Q: The target is a bacterial TetR/AcrR family transcriptional regulator: MARKYQLKQRAQRQEETRQRIIDAAVELHTTMGLAQATISAVAERAGVERLTLYRHFPNEYELFVACSNHYLLTHPLPDPRPLRLIADPLARLRQALVEVYAYYHSTEQRWVNIPLDGQSEFSTPYIERWRQMRAELAAGWEVSARQPPLLEAALGHALDFQTWYSLVRRQGLDDEQAIDLIVGMVCCLVDGQ

The starting nanobody, numbered sequentially along its chain, is: QVQLVESGGGLVQAGGSLRLSCAASRSVFNIRLWGWYRQAPGKQRELVADILSDGDTDYADSVKGRFTIARDNAKNTAYLQMNSLKPEDTAVYYCNAAFYEGKYIELWGQGTQVTVSS

Co-folded model of the target and the binder:
């Protein structure tokens, strides 16, 4: 009975320590970038000795895997599947931008400090989700668009973090104004003469 | 089976120097972290210094500028050069080594006494 209680207490303390390390690493990665979040910096931020950190994570890769998984769990990606219920392509685009731009608002520092990299396995969930989002948005437009590559490029541009950042942070629009501008631009393409 | 053997402890006058050595009993290719800890009577064991496989070091505030940790991977040995010793450095000094060989392995030496007299 006492031995079983002590084992449970040790397991709980180890998990709490592991979580402190992950939280510290996520903070450093998202505010300073990957290169500056060294093992020493993470250990210092977490308030643990480097031996303790190494006991939980054998290398920086295993730590980054844990951090990436934790970040995705606590900041879930926008889900394109409900967009299928919106038949009007412009209304569907507006709804997608509401969700994606809110996501950029809540995860801005991550996007600034960890740019997408097609060579990185840790970028794959984002790249694939944005590809799925573009696919849902591309459906159902009137075929009057003379230049299908322009529509596809405009939809991709609308979803890009840098587009949101430019309109909202550099030009001073709020999210609704930025969405109105983008939807208006796409509307002109599909009406395009 | 790997064992750590410390040497170099002893009695020294305040202001003096000692060099501790810690050797692994066999070659271990991938020791990631060597460390030195100390435990004074009635106190908890505390980190003194550690060194990673890339040479990056960390020191307790109380020993910064006076102690230097080093490692020699060819000899599977870690060193602690202790200069400007003070009576409050008196303790049993323990080395440790940590690595993965299929699983996490953490080794501790038996301890070596360092006594600094006034």
């Amino acid at each position: 009975m006492a031995r079983k209680y002590q084992l449970k207490q040790r397991a709980q303390r180890q998990e709490e320590t592991r979580q402190r390390i992950i939280d510290a690493a996520v903070e450093l990665h998202t505010t300073m970038g990957l290169a500056q979040a060294t093992i020493s910096a993470v250990a210092e931020r977490a308030g643990v000795e480097r031996l303790t950190l190494y006991r939980h994570f054998p290398n920086e890769y295993e730590l980054f895997v844990a951090c990436s998984n934790h970040y995705l769990l606590t900041h879930p990606l926008p889900d394109p599947r409900p967009l299928r219920l919106i038949a009007d392509p412009l209304a569907r685009l507006r709804q997608a931008l509401v969700e994606v731009y809110a996501y950029y608002h809540s995860t801005e520092q991550r996007w600034v400090n960890i740019p997408l990299d097609g060579q990185s396995e840790f970028s794959t969930p984002y790249i694939e989700r944005w590809r799925q989002m573009r696919a849902e948005l591309a459906a159902g437009w009137e075929v009057s668009a003379r230049q299908p590559p322009l529509l596809e490029a405009a939809l991709g541009h609308a979803l890009d973090f840098q587009t949101w950042y430019s309109l909202v942070r550099r030009q001073g629009l709020d999210d609704e104004q930025a969405i109105d501008l983008i939807v208006g631009m796409v509307c002109c393409l599909v009406d395009g003469q | 089976q790997v064992q750590l053997v410390e040497s170099g402890g002893g009695l020294v006058q305040a202001g003096g120097s000692l060099r501790l050595s810690c050797a692994a009993s066999r070659s271990v290719f991938n020791i990631r972290l060597w460390g030195w800890y100390r435990q004074a009577p009635g106190k908890q064991r505390e980190l003194v210094a550690d060194i990673l496989s890339d040479g990056d070091t960390d020191y307790a505030d109380s020993v910064k500028g006076r102690f230097t940790i080093a490692r020699d991977n060819a000899k599977n040995t870690a060193y602690l050069q202790m200069n400007s010793l003070k009576p409050e450095d008196t303790a049993v000094y323990y080395c440790n080594a940590a690595f993965y060989e299929g699983k996490y392995i953490e080794l501790w030496g038996q301890g070596t006494q360092v006594t600094v007299s006034s």

A: Every structure and binding outcome here is a computed prediction, not a measurement.

Q: How does R32K, in the binder's CDR1, look for binding?

A: Unremarkable, with predicted binding about unchanged. Lysine lies against target Y54 as arginine does and keeps the positive charge. Binder Y100 loses its hydrogen bonds to the backbone of target Y54 and R55, at no evident net cost. The starting design remains the reference, the best so far, on which each candidate is built.

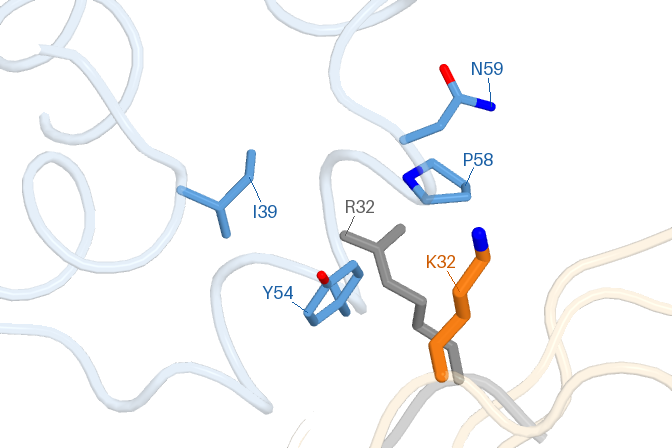
R32K near target Y54 and P58, with the old side chain gray, the new one orange and target residues blue. Each close-up shows one of several predicted models, with close polar atoms joined by dashes; the discussion ignores those that don't recur across predictions.

Q: What would you expect D50K, in CDR2, to do to binding strength?

A: Probably weaken it greatly. Binder D50 forms a salt bridge with target R50, and the candidate has no reliable bound position. Lysine likely turns an attraction into repulsion between positive charges.

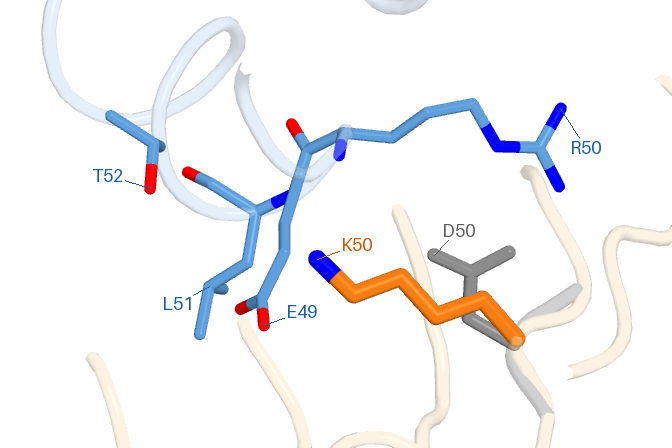
D50K overlaid on the reference pose, near target E49 and R50.

Q: Is Y104D, in CDR3, likely to make the binder stickier?

A: No, likely less sticky. The binder's tyrosine rests against target Y54 and R55, whereas with aspartate the binding mode is uncertain. A negative charge might seem to suit R55, but apparently cannot replace the broad ring.

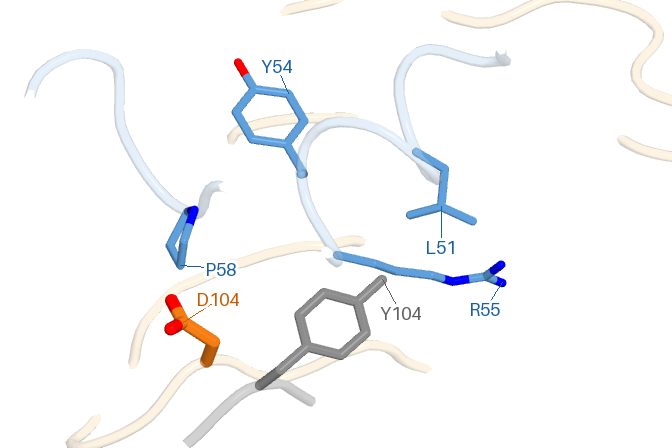
Y104D near target Y54 and R55.

Q: If we make N96Y/F99L in CDR3, do we lose affinity?

A: No, predicted affinity is about the same. Binder position 96 goes from grazing target L51 to packing against it, while position 99 gives up its faint touch on target Y54. Binder L33 and L52 gain contact with Y54 as A98 and Y100 lose it, so gains and losses may cancel. The reference stays.

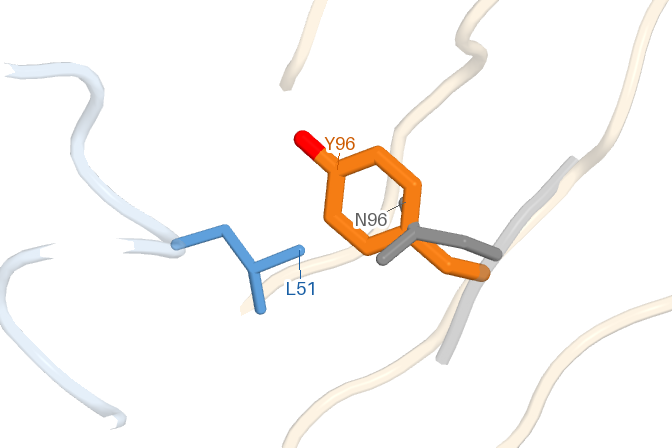
N96Y beside target L51.

Q: How does L52A/E106Q look for binding?

A: Very poor; predicted binding deteriorates sharply, with no dependable pose. Binder L52 in CDR2 leans on target R50, and E106 in CDR3 touches target L51 and forms a salt bridge with R55. Alanine removes packing surface and glutamine removes the charge, so either could be responsible.

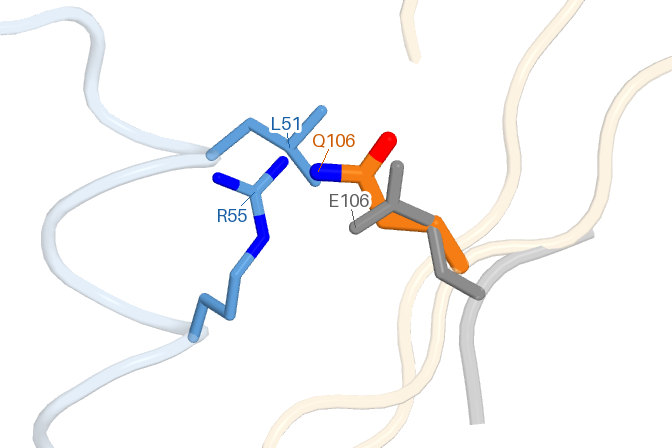
E106Q overlaid on the reference pose, near target L51 and R55.

Q: What would you expect from R32K/L33I in CDR1?

A: Probably stronger binding. Binder L33 touches only target L51, whereas I33 also reaches R50 and Y54. K32 stays against Y54 and adds a hydrogen bond to the backbone of target P58. Binder L52 gains contact with Y54, though A98 and Y100 lose some of their hold. Since R32K alone changes little, the gain probably comes from isoleucine's differently branched shape, alone or together with lysine. This candidate becomes the reference.

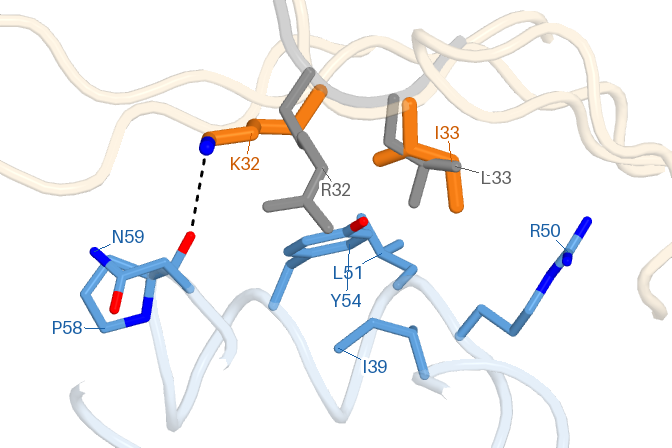
R32K/L33I near target R50, L51, Y54 and P58.

Q: Is L52Y/E106L likely to make the binder stickier?

A: No, likely far less sticky, and no convincing complex emerges. A bulky ring replaces the binder leucine that fits against target R50 and Y54, while leucine at 106 cannot form the salt bridge to target R55. This candidate cannot separate the two effects.

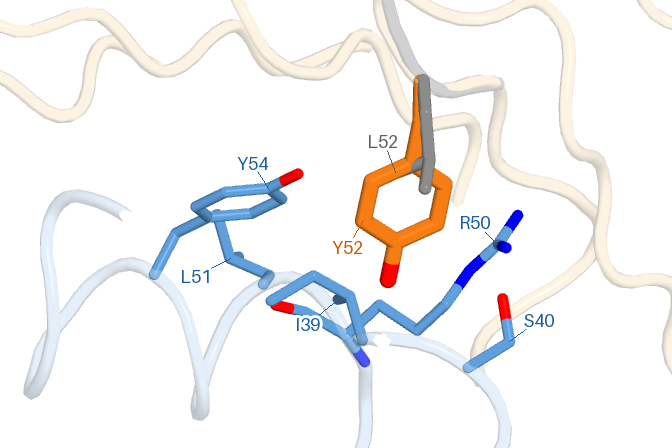
L52Y overlaid on the reference pose, near target R50 and Y54.

Q: If we make K32W, do we lose affinity?

A: Yes, predicted affinity falls steeply. Tryptophan still meets target Y54, but the hydrogen bond to the target P58 backbone disappears, as does binder Y100's bond to the Y54 backbone. Earlier designs manage without these bonds, so they explain the drop only partly. The position may prefer a flexible, positive side chain to a rigid ring.

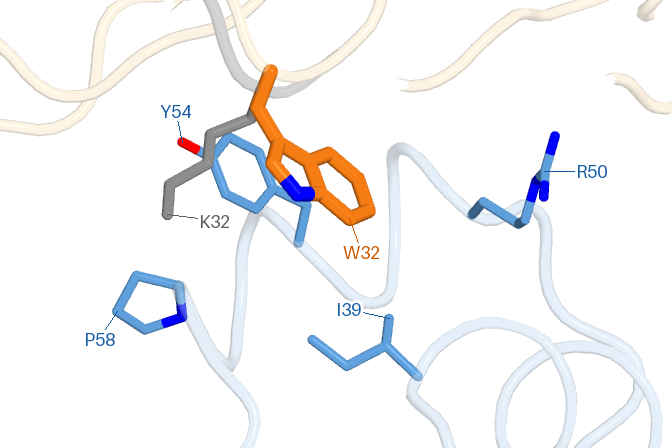
K32W near target Y54 and P58.

Q: How does Y100E, in CDR3, look for binding?

A: Promising: predicted binding improves. The binder's tyrosine touches target P58 and hydrogen-bonds to the Y54 backbone. Glutamate instead lies along P58 and N59 of the target loop and hydrogen-bonds to N59. Binder Y37 gains contact with target L51, and Y104 with P58, while L52 leaves Y54. The new fit apparently outweighs the like charge of nearby target E62. This is now the reference.

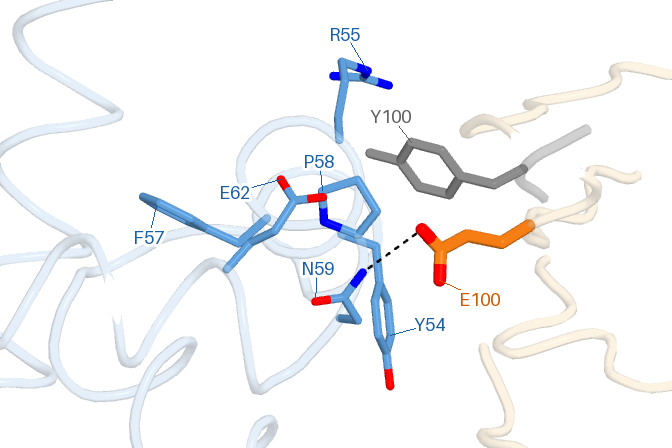
Y100E near target Y54, P58, N59 and E62.

Q: What would you expect L52Y alone to do to binding strength?

A: Probably weaken it greatly. The binder's leucine sits against target R50, and with tyrosine no trustworthy pose is found. The ring may be too large for this spot. L52Y is thus damaging by itself, which leaves the cost of E106L unknown.

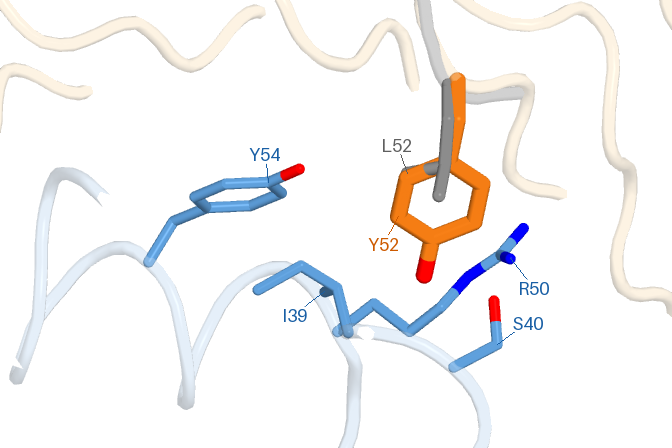
L52Y overlaid on the reference pose, near target S40, R50 and Y54.

Q: Is E100S likely to make the binder stickier?

A: No, likely less sticky. Serine avoids the like charge near target E62, but makes no lasting contact with the target. It seems too short to lie along P58 or hydrogen-bond to N59 as glutamate does.

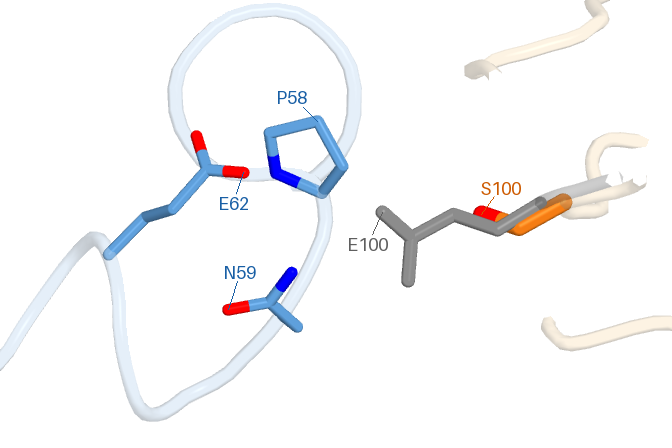
E100S near target P58, N59 and E62.

Q: If we make Y104R, do we lose affinity?

A: Yes, predicted affinity drops sharply, and the binder has no clear placement. Its Y104 now spans target Y54, R55 and P58. With both aspartate and arginine faring poorly, losing the ring is the likely common cause, and arginine may also repel R55.

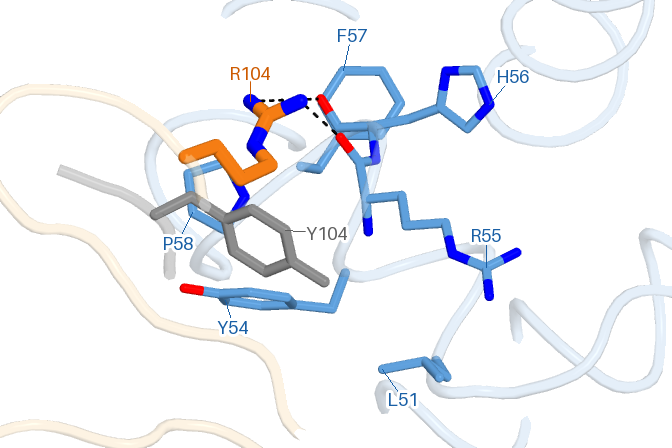
Y104R near target Y54, R55 and P58.

Q: How does A98T, in CDR3, look for binding?

A: Very poor; predicted binding deteriorates greatly, leaving no credible pose. Binder A98 only brushes target L51, so lost contacts do not explain this. The larger, branched threonine may crowd the interface or disturb the loop.

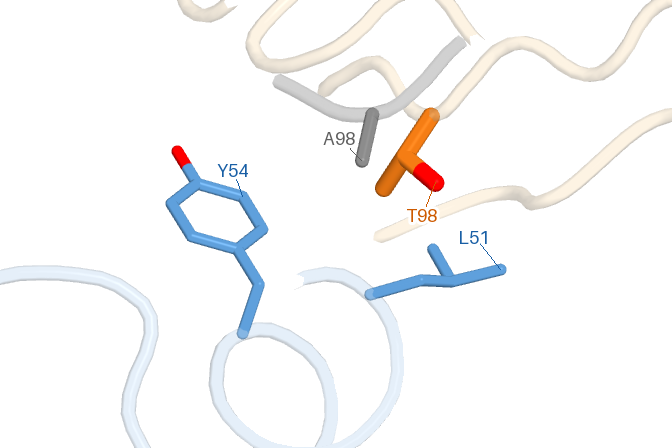
A98T near target L51 and Y54.

Q: What would you expect from D50M/E106G?

A: Probably much weaker binding, with no settled complex. The binder loses the acids that pair with target R50 and R55, along with the side chain at 106 that touches target L51. That fits a need for charge pairing, though neither mutation can be singled out.

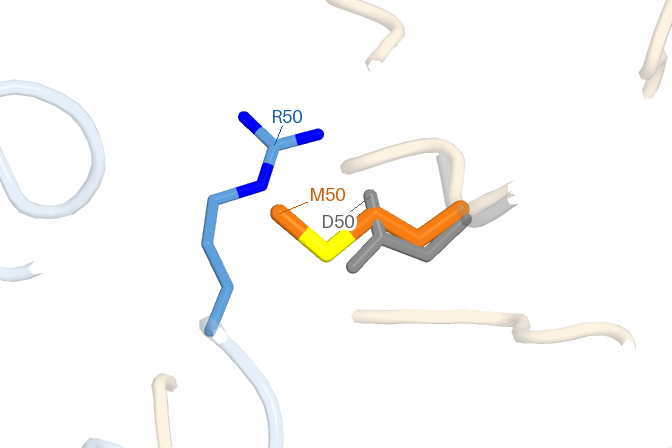
D50M overlaid on the reference pose, beside target R50.

Q: Is D56M, in CDR2, likely to make the binder stickier?

A: No, likely far less sticky. Binder D56 hydrogen-bonds to target S40 and holds R50 through both a salt bridge and a backbone hydrogen bond. Uncharged, greasy methionine cannot reproduce the side chain's polar bonds, which plausibly explains why no reliable pose remains.

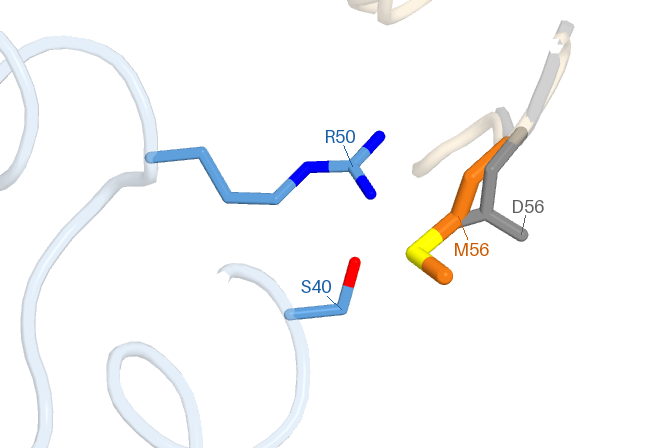
D56M overlaid on the reference pose, near target S40 and R50.

Q: If we make L52I, do we lose affinity?

A: No, predicted affinity is roughly kept. Isoleucine rests on target R50 just as the binder's leucine does, suggesting that a nonpolar side chain of this size suffices. With no clear gain, the reference keeps leucine.

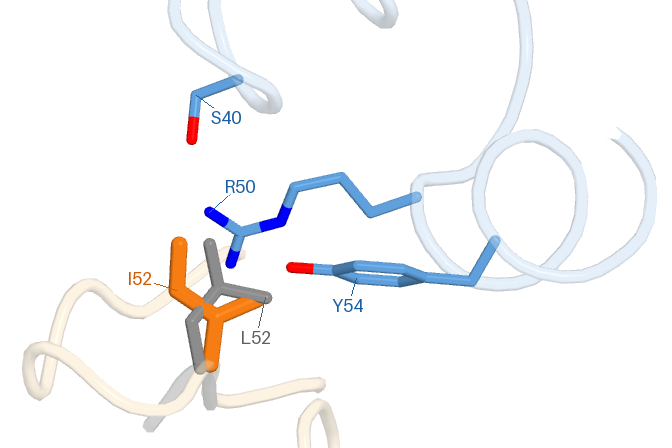
L52I near target R50 and Y54.

Q: How does N96D look for binding?

A: Very poor; predicted binding deteriorates sharply, and the pose becomes uncertain. Binder N96 hardly reaches target L51, so its contacts say little. Because tyrosine is tolerated here alongside F99L, the likelier problem is a negative charge next to that hydrophobic residue.

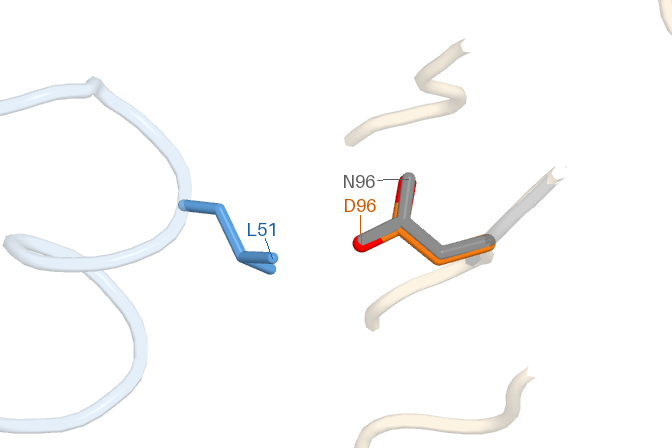
N96D overlaid on the reference pose, beside target L51.

Q: What would you expect L52A/Y104G to do to binding strength?

A: Probably weaken it greatly. Binder A52 only skims target R50 and Y54. G104 trades the ring's packing against target Y54, R55 and P58 for a hydrogen bond between its backbone and that of R55. Binder N96, A98 and K103 find new contacts, but K32 loses its bond to target P58, D56 its bond to S40, and E106 its contact with L51. Trimming both side chains seems to shift the interface, and the blame cannot be divided.

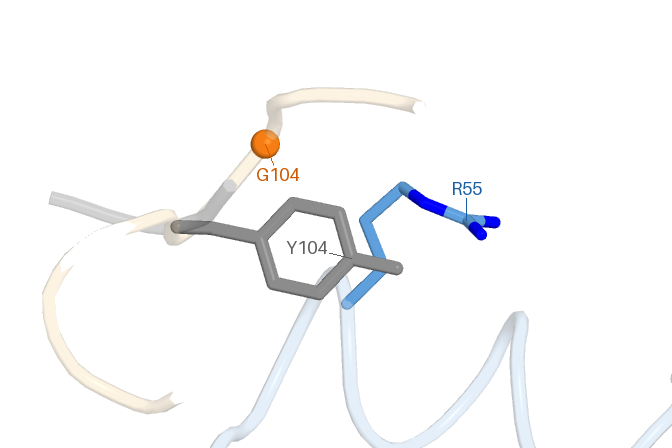
Y104G beside target R55, with the reference binder overlaid on the new pose.

Q: Which design comes out best overall?

A: The one carrying R32K/L33I/Y100E. It is predicted to bind far better than the start, with moderate confidence in the modelled interface. Its sequence is: QVQLVESGGGLVQAGGSLRLSCAASRSVFNIKIWGWYRQAPGKQRELVADILSDGDTDYADSVKGRFTIARDNAKNTAYLQMNSLKPEDTAVYYCNAAFEEGKYIELWGQGTQVTVSS

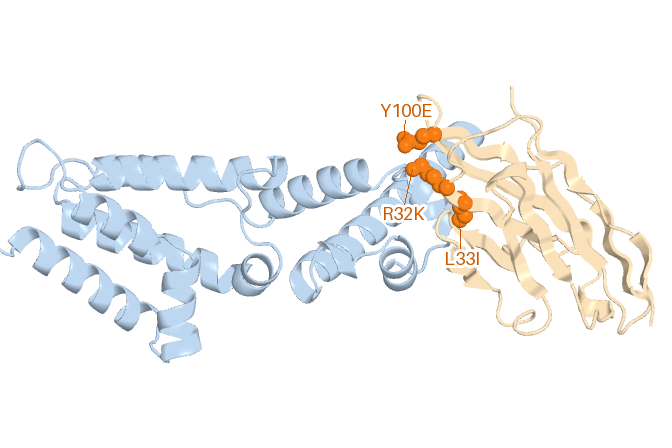
The whole final complex, with the target pale blue, the binder pale orange and the side chains that differ from the start as orange spheres.

Q: What does this target want from a binder?

A: The predictions favor acids facing its helical arginines: binder D50 and D56 for target R50, with D56 also bonding to S40, and probably E106 for R55, although E106 is never changed alone.

Around those pairs, they favor well-sized packing groups: isoleucine at binder 33 against target R50, L51 and Y54, leucine or isoleucine at 52 against R50, and tyrosine at 104 across Y54, R55 and P58. At the target's P58 and N59 loop, they favor long polar side chains, lysine at binder 32 and glutamate at 100. Binder framework residues Y37, L47 and W108 complete the interface at target E49 and L51, but go untested.

The predictions argue against removing or reversing the binder's interface acids, putting bulky rings at 32 or 52, replacing the ring at 104, shortening 100 to serine, enlarging A98 to threonine, or placing a negative charge at 96.